# Designing a minibinder against Peptidase M15

A leucine on an exposed strand of the bacterial protein Peptidase M15 stands at the center of this site, surrounded by side chains from a 94-residue minibinder.

Target sequence: MKPRFGEHFLCEEFACPCCGVALMDRDFMIALNRLRALAGRPIWVNSGFRCFNHNYAIGGAPGSQHMAGRAADIIIVGLTLNEMVELAEQVDAFRDGGIGVYPKKGFIHVDSRGRRARWKE

Starting binder: QDILFELFLEVFALLAKALAKKGISSLTEEEQEALQSIETIEEFKEFLKEVLGDEVENSDAFKKLFEEIEKNDGEGDDSIRIFKNNYYIQFVPQ

Here is the predicted structure of the unmutated complex.
């Protein structure tokens, strides 16, 4: 049986491709499972936990929330980017955390950093 | 960010790397349960010894990280317990 982070996510979906570690903050994963339940449709995880070496190699920020297991880059299947943001705003941890929109790549970033941050790249 | 949490994250990343080098793709259910039962830094070191063996778990890299953890841990073993209560951790085959 494959291990899960809550009802809707396999641990492997969050694993750093460099080292295979899937180390995720409990409150973040509770929030992401709540977003999944609210959406009522699959959420694809493009990036979850990043180890230091991987984050550095891909040009990630030194303080990336991915390195603390508090972030994921996601696609909510069937929703536009604006619709994904609107749903994420309904989850307290993401409303009060970071939401980033990546139109060229077609995903959003959500995190539970504990302070509101919004960006578009 | 809490420096102690960052140090614990580094220990787990190093553990994952060490397991991969030994061809170990994930912890067994028993080992995962043992990991969740750790409450002290001493117990954490014993866990690493049981999973990785003396040579790997006593490497300079692990020793340096634990020295920094112990230097920054004002309450001794409470920090490892708090860290584990706030994180899910799994090792996934590469």

That leucine is target Leu23. Binder Leu9 and Phe12 reach it from the first helix, joined by Phe83, Tyr87 and Ile89 from near the C-terminus. Binder residues 86 to 92 run alongside it, making backbone hydrogen bonds with target Arg26, Met24, Ala22 and Gly20.

All structures here are computed, and each verdict reflects a prediction about the interface rather than a measured affinity. Every mutant changes one binder residue in the baseline, the best design up to that point.

## Y87Q

Y87Q is predicted to be damaging. Binder Tyr87 lies against target Leu23, Met24, Asp25 and Ala68, and hydrogen-bonds to the Ala68 backbone. With glutamine, the binder cannot be placed reliably, so no new contacts can be read. Glutamine can still hydrogen-bond, but it may lack the ring's reach and broad surface.

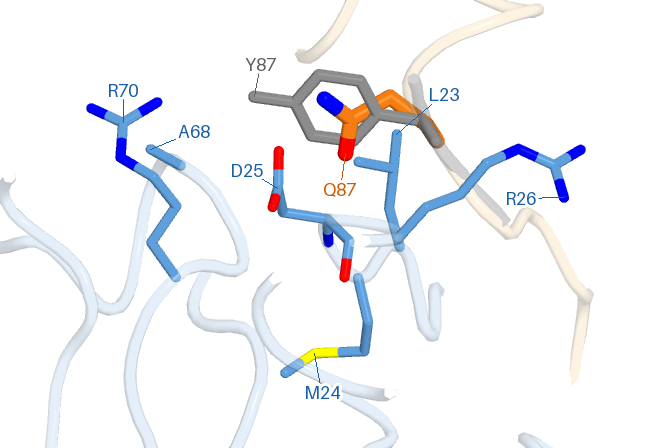
Y87Q near target Leu23, Asp25 and Ala68, with the old side chain in gray, the new one in orange and target residues in blue. Only one of the repeated predictions is pictured each time, with dashes for its possible hydrogen bonds; the description keeps to bonds found in a majority of the models.

## F83L

Predicted binding is weaker with F83L. Binder Phe83 touches target Leu23 from a helix, while the leucine mutant yields no dependable model of the complex. The larger ring may help fill the space around Leu23 or support the binder's own fold.

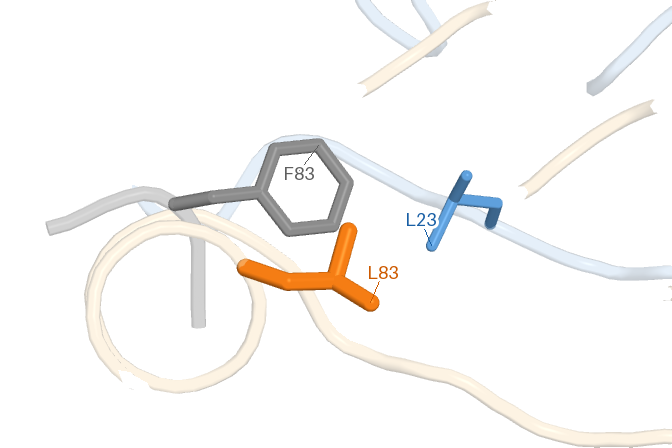
F83L beside target Leu23.

## L9I

L9I has a positive predicted effect. Binder Leu9 contacts only target Leu23, whereas Ile9 also reaches Phe49 and Ala68. The two side chains are isomers, so the gain probably comes from shape: branching nearer the backbone seems to suit this nonpolar patch. Ile9 enters the baseline.

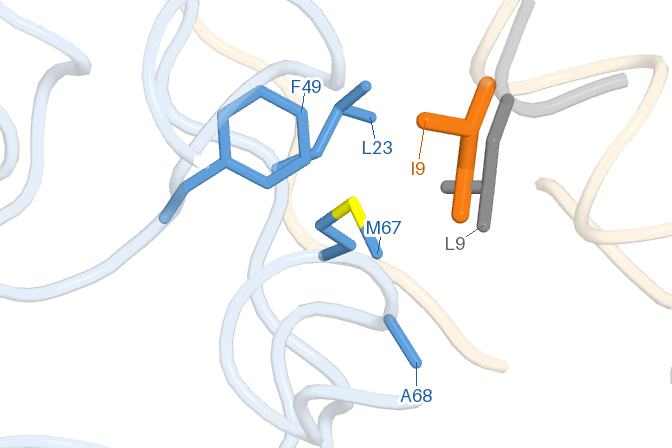
L9I with target Leu23, Phe49, Met67 and Ala68.

## F91Y

With F91Y, predicted binding weakens. Binder Phe91 rests on target Val21, but tyrosine loses that contact and merely grazes Cys19 and Gly20. The added hydroxyl may keep the ring from settling against the valine.

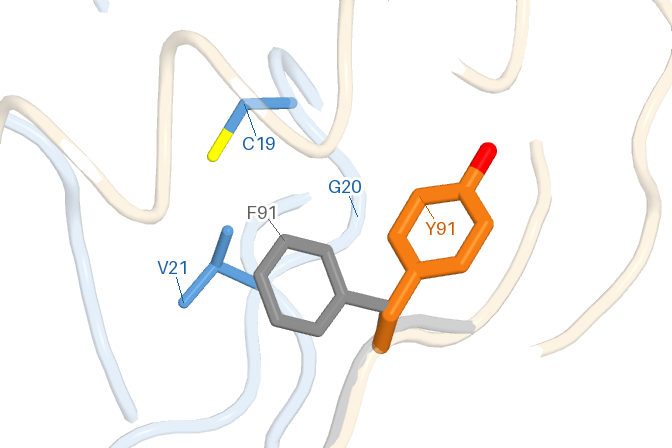
F91Y near target Cys19, Gly20 and Val21.

## A20K

A20K is predicted to be advantageous. Binder Ala20 has no consistent target contact, and lysine only brushes target Cys18. Elsewhere, binder Ala16 gains contact with target Val21, Lys17 meets Cys19, and Tyr87 makes a backbone hydrogen bond to Arg26. The benefit may therefore come from a better-seated helix more than from the lysine's own contact. The baseline now carries Ile9 and Lys20.

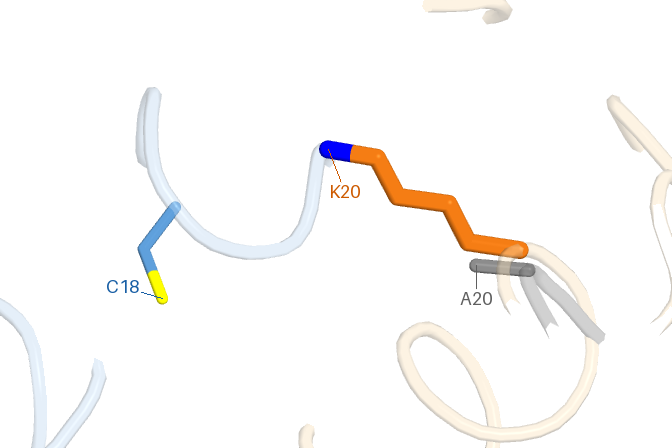
A20K beside target Cys18.

## Q90F

Q90F strengthens predicted binding. In the baseline, binder Gln90 touches target Pro3, Phe5 and Cys11 and makes a backbone hydrogen bond with Ala22. Phenylalanine keeps all of these and adds Glu12. Contact with target Gly20 also passes from binder Gln94 to Val92. A ring plausibly suits this largely nonpolar patch better than an amide does, and Phe90 is carried forward.

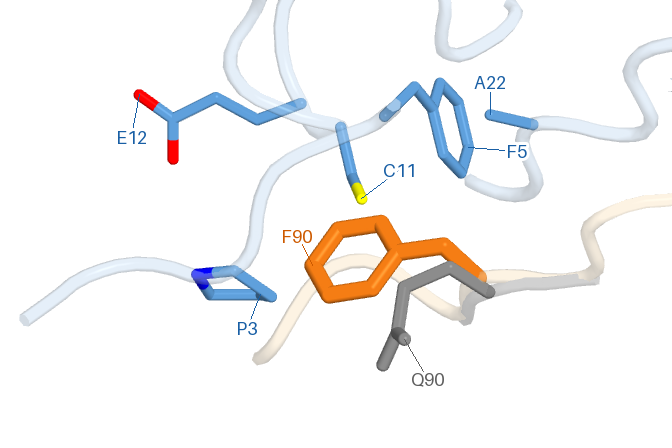
Q90F among target Pro3, Phe5, Cys11, Glu12 and Ala22.

## D2E

D2E is predicted to be tolerated, with essentially no change. Binder Asp2 has no lasting target contact, while the longer glutamate forms a salt bridge with target Arg70. An exposed ion pair often gains little over the same charges left in water, which may apply here. The baseline keeps Asp2.

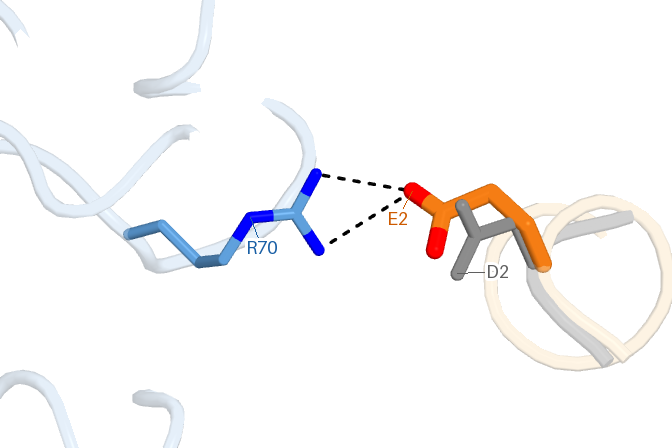
D2E beside target Arg70.

## Y88E

The predicted effect of Y88E is strongly negative. Binder Tyr88 lies against target Phe5, Arg26 and Met29. Glutamate keeps Phe5, Arg26 and the backbone hydrogen bond with Met24, and even forms a salt bridge with Arg26, but it loses Met29. Binder Ala16, Phe90 and Val92 also lose contacts, though Phe83 gains one with target Leu23. The charge pair apparently cannot replace the ring's packing.

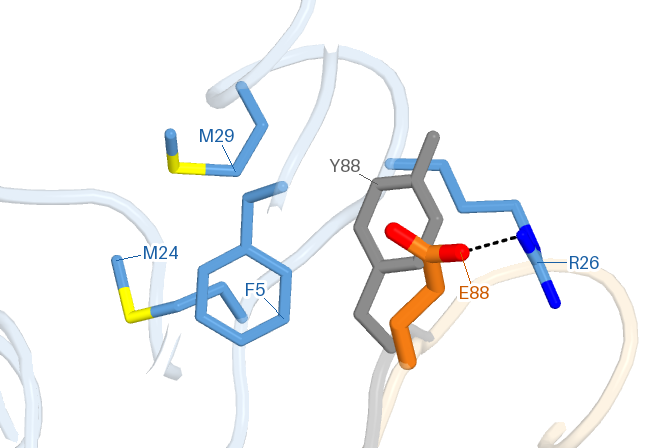
Y88E with target Phe5, Met24, Arg26 and Met29.

## F12Y

F12Y makes predicted binding much weaker. Both rings at binder position 12 touch target Leu23, so the contacts do not explain the drop. One possibility is that this spot has neither room nor a polar partner for a hydroxyl.

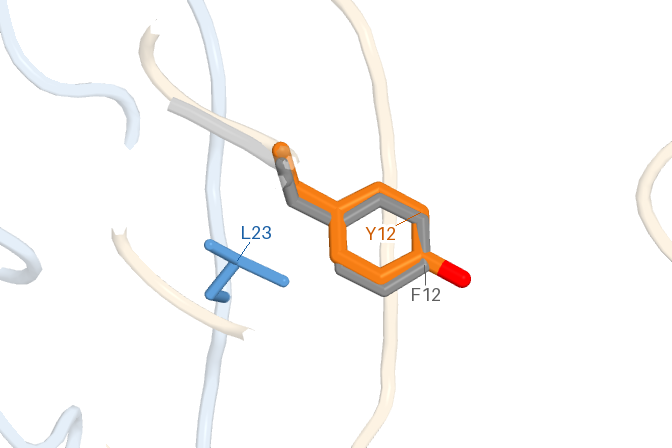
F12Y beside target Leu23.

## F91L

F91L is predicted to be highly damaging. Binder Phe91 sits against target Val21, whereas leucine only skims Val21 and Gly20. Binder Ile9, Phe12 and Ala16 each lose a contact, while Phe83 and Gln94 each gain one. Being hydrophobic is apparently not enough here, and the ring may also help position the first helix.

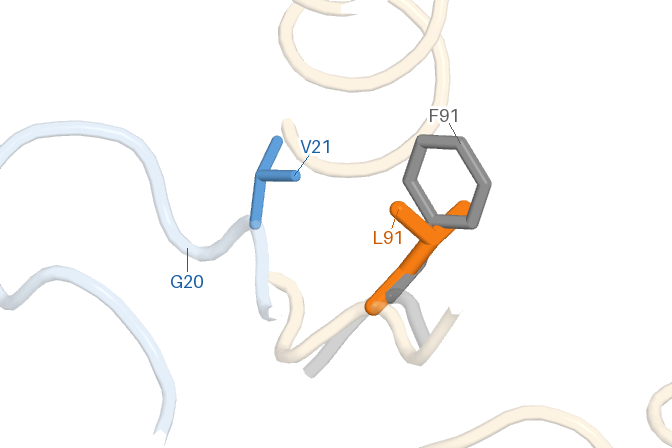
F91L near target Gly20 and Val21.

## F90Y

The predicted effect of F90Y is neutral. Like binder Phe90, tyrosine contacts target Pro3, Phe5, Cys11 and Glu12 and keeps the backbone hydrogen bond with Ala22. This patch seems to accommodate a hydroxyl without rewarding it, and Phe90 stays.

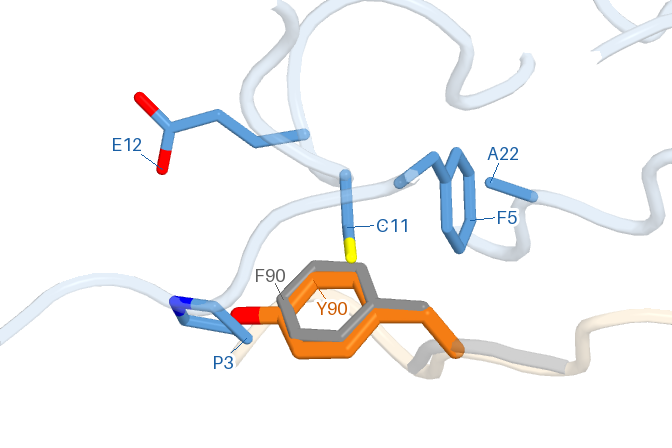
F90Y among target Pro3, Phe5, Cys11, Glu12 and Ala22.

## F91Q

Predicted binding is far weaker with F91Q. The binder's packing against target Val21 gives way to glancing contacts with Cys19, Gly20 and Val21, and neighboring binder Phe90 loses target Phe5 and Glu12. Together with the tyrosine and leucine mutants, this suggests that position 91 needs both the shape and the nonpolar character of phenylalanine.

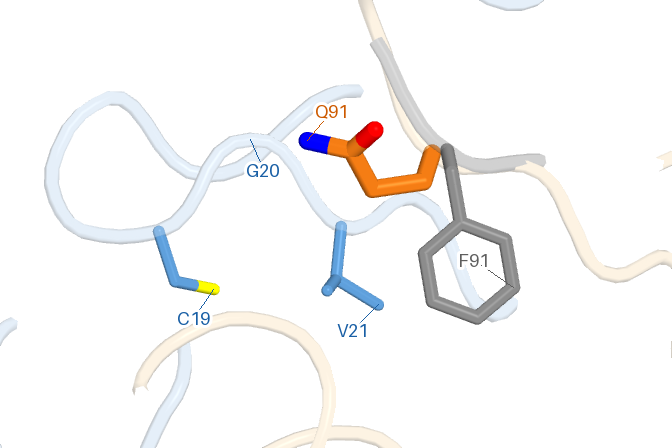
F91Q near target Cys19, Gly20 and Val21.

## Y87W

Y87W has a large negative predicted effect. Tryptophan keeps the tyrosine's contacts with target Leu23, Met24 and Asp25, and its hydrogen bond to the Ala68 backbone, but now leans on Arg70 instead of Ala68. Binder Ala16 loses target Val21 as Phe83 gains Leu23. With so much preserved, the contacts explain little of the drop, although the wider ring may fit poorly.

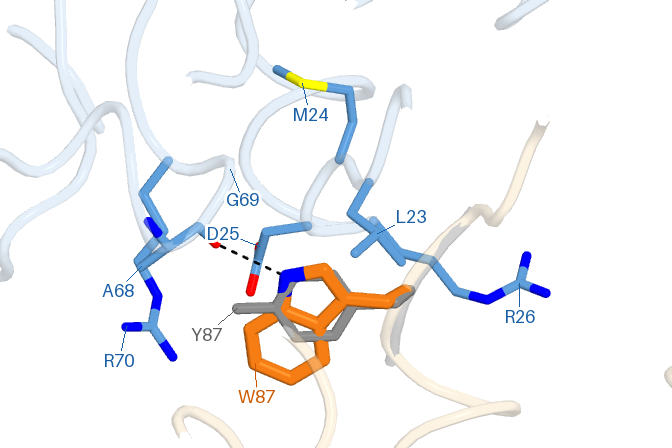
Y87W with target Leu23, Met24, Asp25, Ala68 and Arg70.

## F12V

F12V is predicted to be severely damaging. Binder Phe12 reaches target Leu23, but with valine the model finds no trustworthy arrangement of the complex. Valine is shorter and less favorable in a helix. Considered alongside F12Y, the result suggests a space closely matched to phenylalanine.

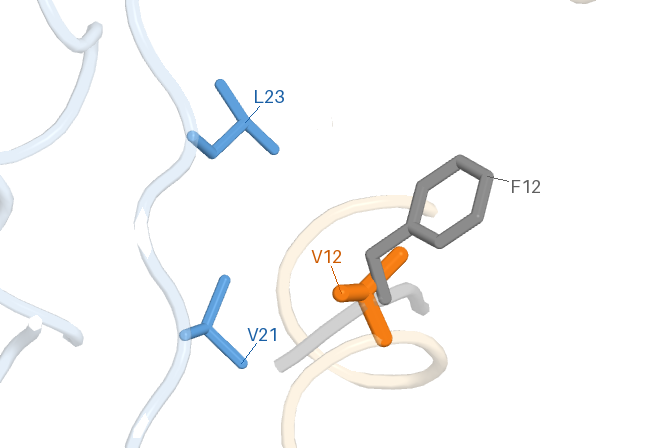
F12V near target Val21 and Leu23.

## Y88M

Y88M weakens predicted binding. Methionine retains the tyrosine's contacts with target Phe5, Arg26 and Met29, along with the backbone hydrogen bond with Met24. Elsewhere, binder Ala16 loses target Val21, Phe90 loses Phe5, and Phe83 gains Leu23. The penalty is smaller than for glutamate, suggesting that a nonpolar chain supplies part of what the ring offers.

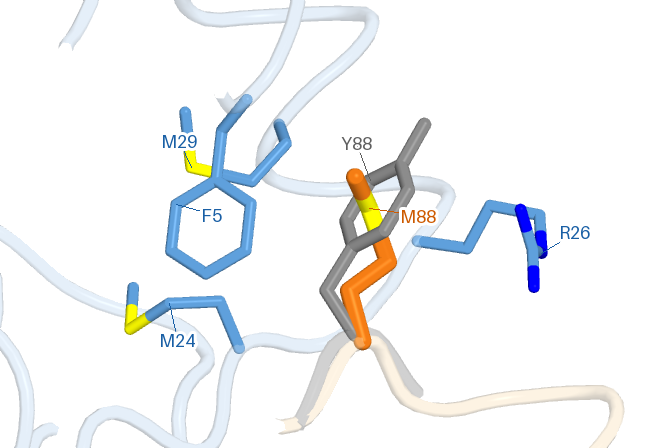
Y88M with target Phe5, Met24, Arg26 and Met29.

## Y87A

For Y87A, the predicted effect is sharply negative. Alanine makes only faint contact with target Leu23 and Met24, giving up the tyrosine's hold on Asp25 and Ala68. Binder Asn85 loses its backbone hydrogen bond to target Arg26, and Phe90 and Val92 also lose contacts. Since glutamine and tryptophan fare poorly too, tyrosine's particular size and shape seem to matter.

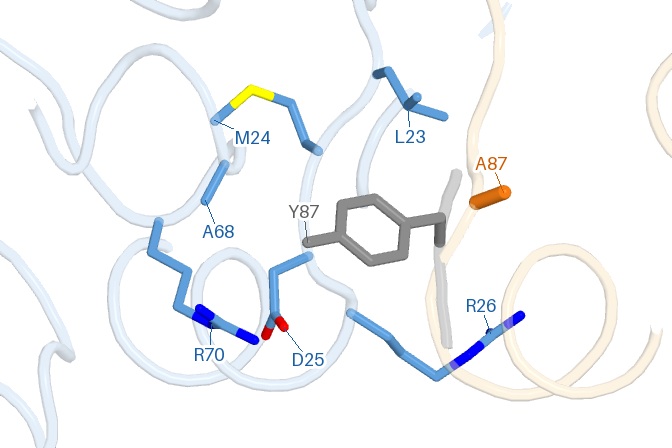
Y87A with target Leu23, Met24, Asp25 and Ala68.

## K17T

K17T leaves predicted binding about the same. Binder Lys17 lies against target Cys19, which the shorter threonine scarcely reaches. Neither that contact nor the positive charge appears to contribute much. The baseline keeps Lys17.

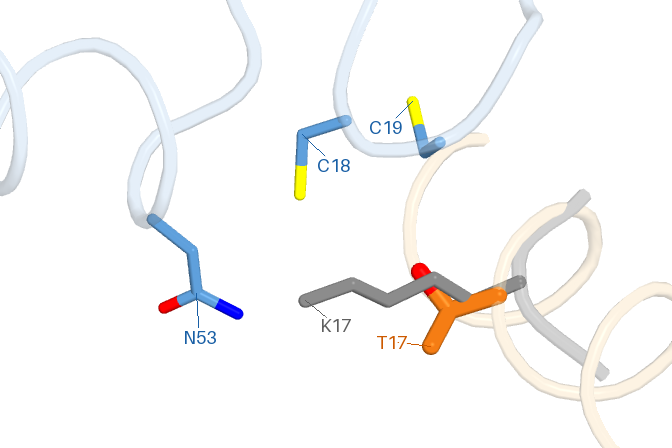
K17T near target Cys18, Cys19 and Asn53.

## K17R

K17R is predicted to be tolerated, without a gain. Arginine trades the lysine's contact with target Cys19 for light touches on Cys18, Cys19, Cys51 and Asn53. As with threonine, this suggests a permissive position at the rim, and Lys17 remains.

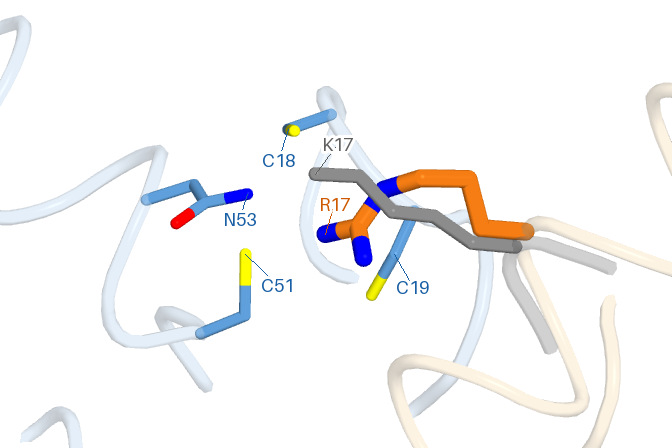
K17R near target Cys18, Cys19, Cys51 and Asn53.

## The final design

The best design overall combines L9I, A20K and Q90F. Its predicted binding is much stronger than that of the starting binder, and its interface is modelled with confidence. In this model, binder Lys20 hydrogen-bonds to the backbone of target Cys18.

Final binder: QDILFELFIEVFALLAKALKKKGISSLTEEEQEALQSIETIEEFKEFLKEVLGDEVENSDAFKKLFEEIEKNDGEGDDSIRIFKNNYYIFFVPQ

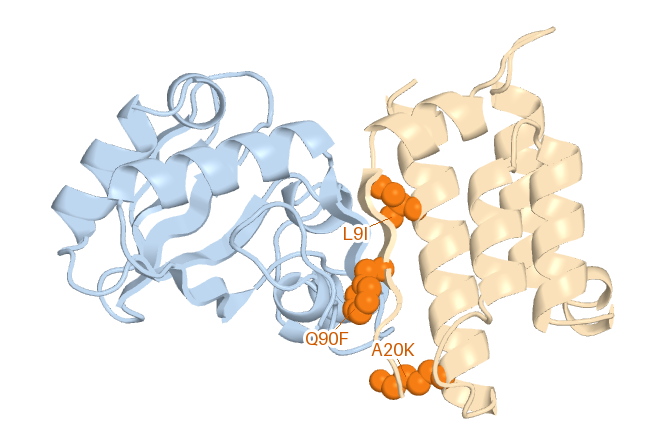
The final complex, with the target in pale blue, the binder in pale orange and the side chains changed by L9I, A20K and Q90F as orange spheres.

## What this target wants

The predictions favor a binder strand paired with the target backbone from Gly20 to Arg26 and lined with aromatic side chains. Binder position 87 prefers tyrosine, spanning target Leu23 to Asp25 and reaching Ala68. Position 88 prefers tyrosine against Phe5, Arg26 and Met29. Position 90 takes phenylalanine or tyrosine over Pro3, Phe5 and Cys11, while position 91 prefers phenylalanine against Val21.

Around target Leu23, the predictions favor closely fitted nonpolar residues: isoleucine at binder position 9 and phenylalanine at 12. Phenylalanine is also preferred to leucine at 83, although its contact with Leu23 comes and goes between models. At the rim, lysine is favored over alanine at 20, while the residues tried at 2 and 17 make little difference.

The predictions argue against shrinking the rings at 12, 87, 88 or 91, adding a hydroxyl at 12 or 91, or enlarging Tyr87 to tryptophan. They also discourage trading packing for charge, since neither new salt bridge to a target arginine improves predicted binding.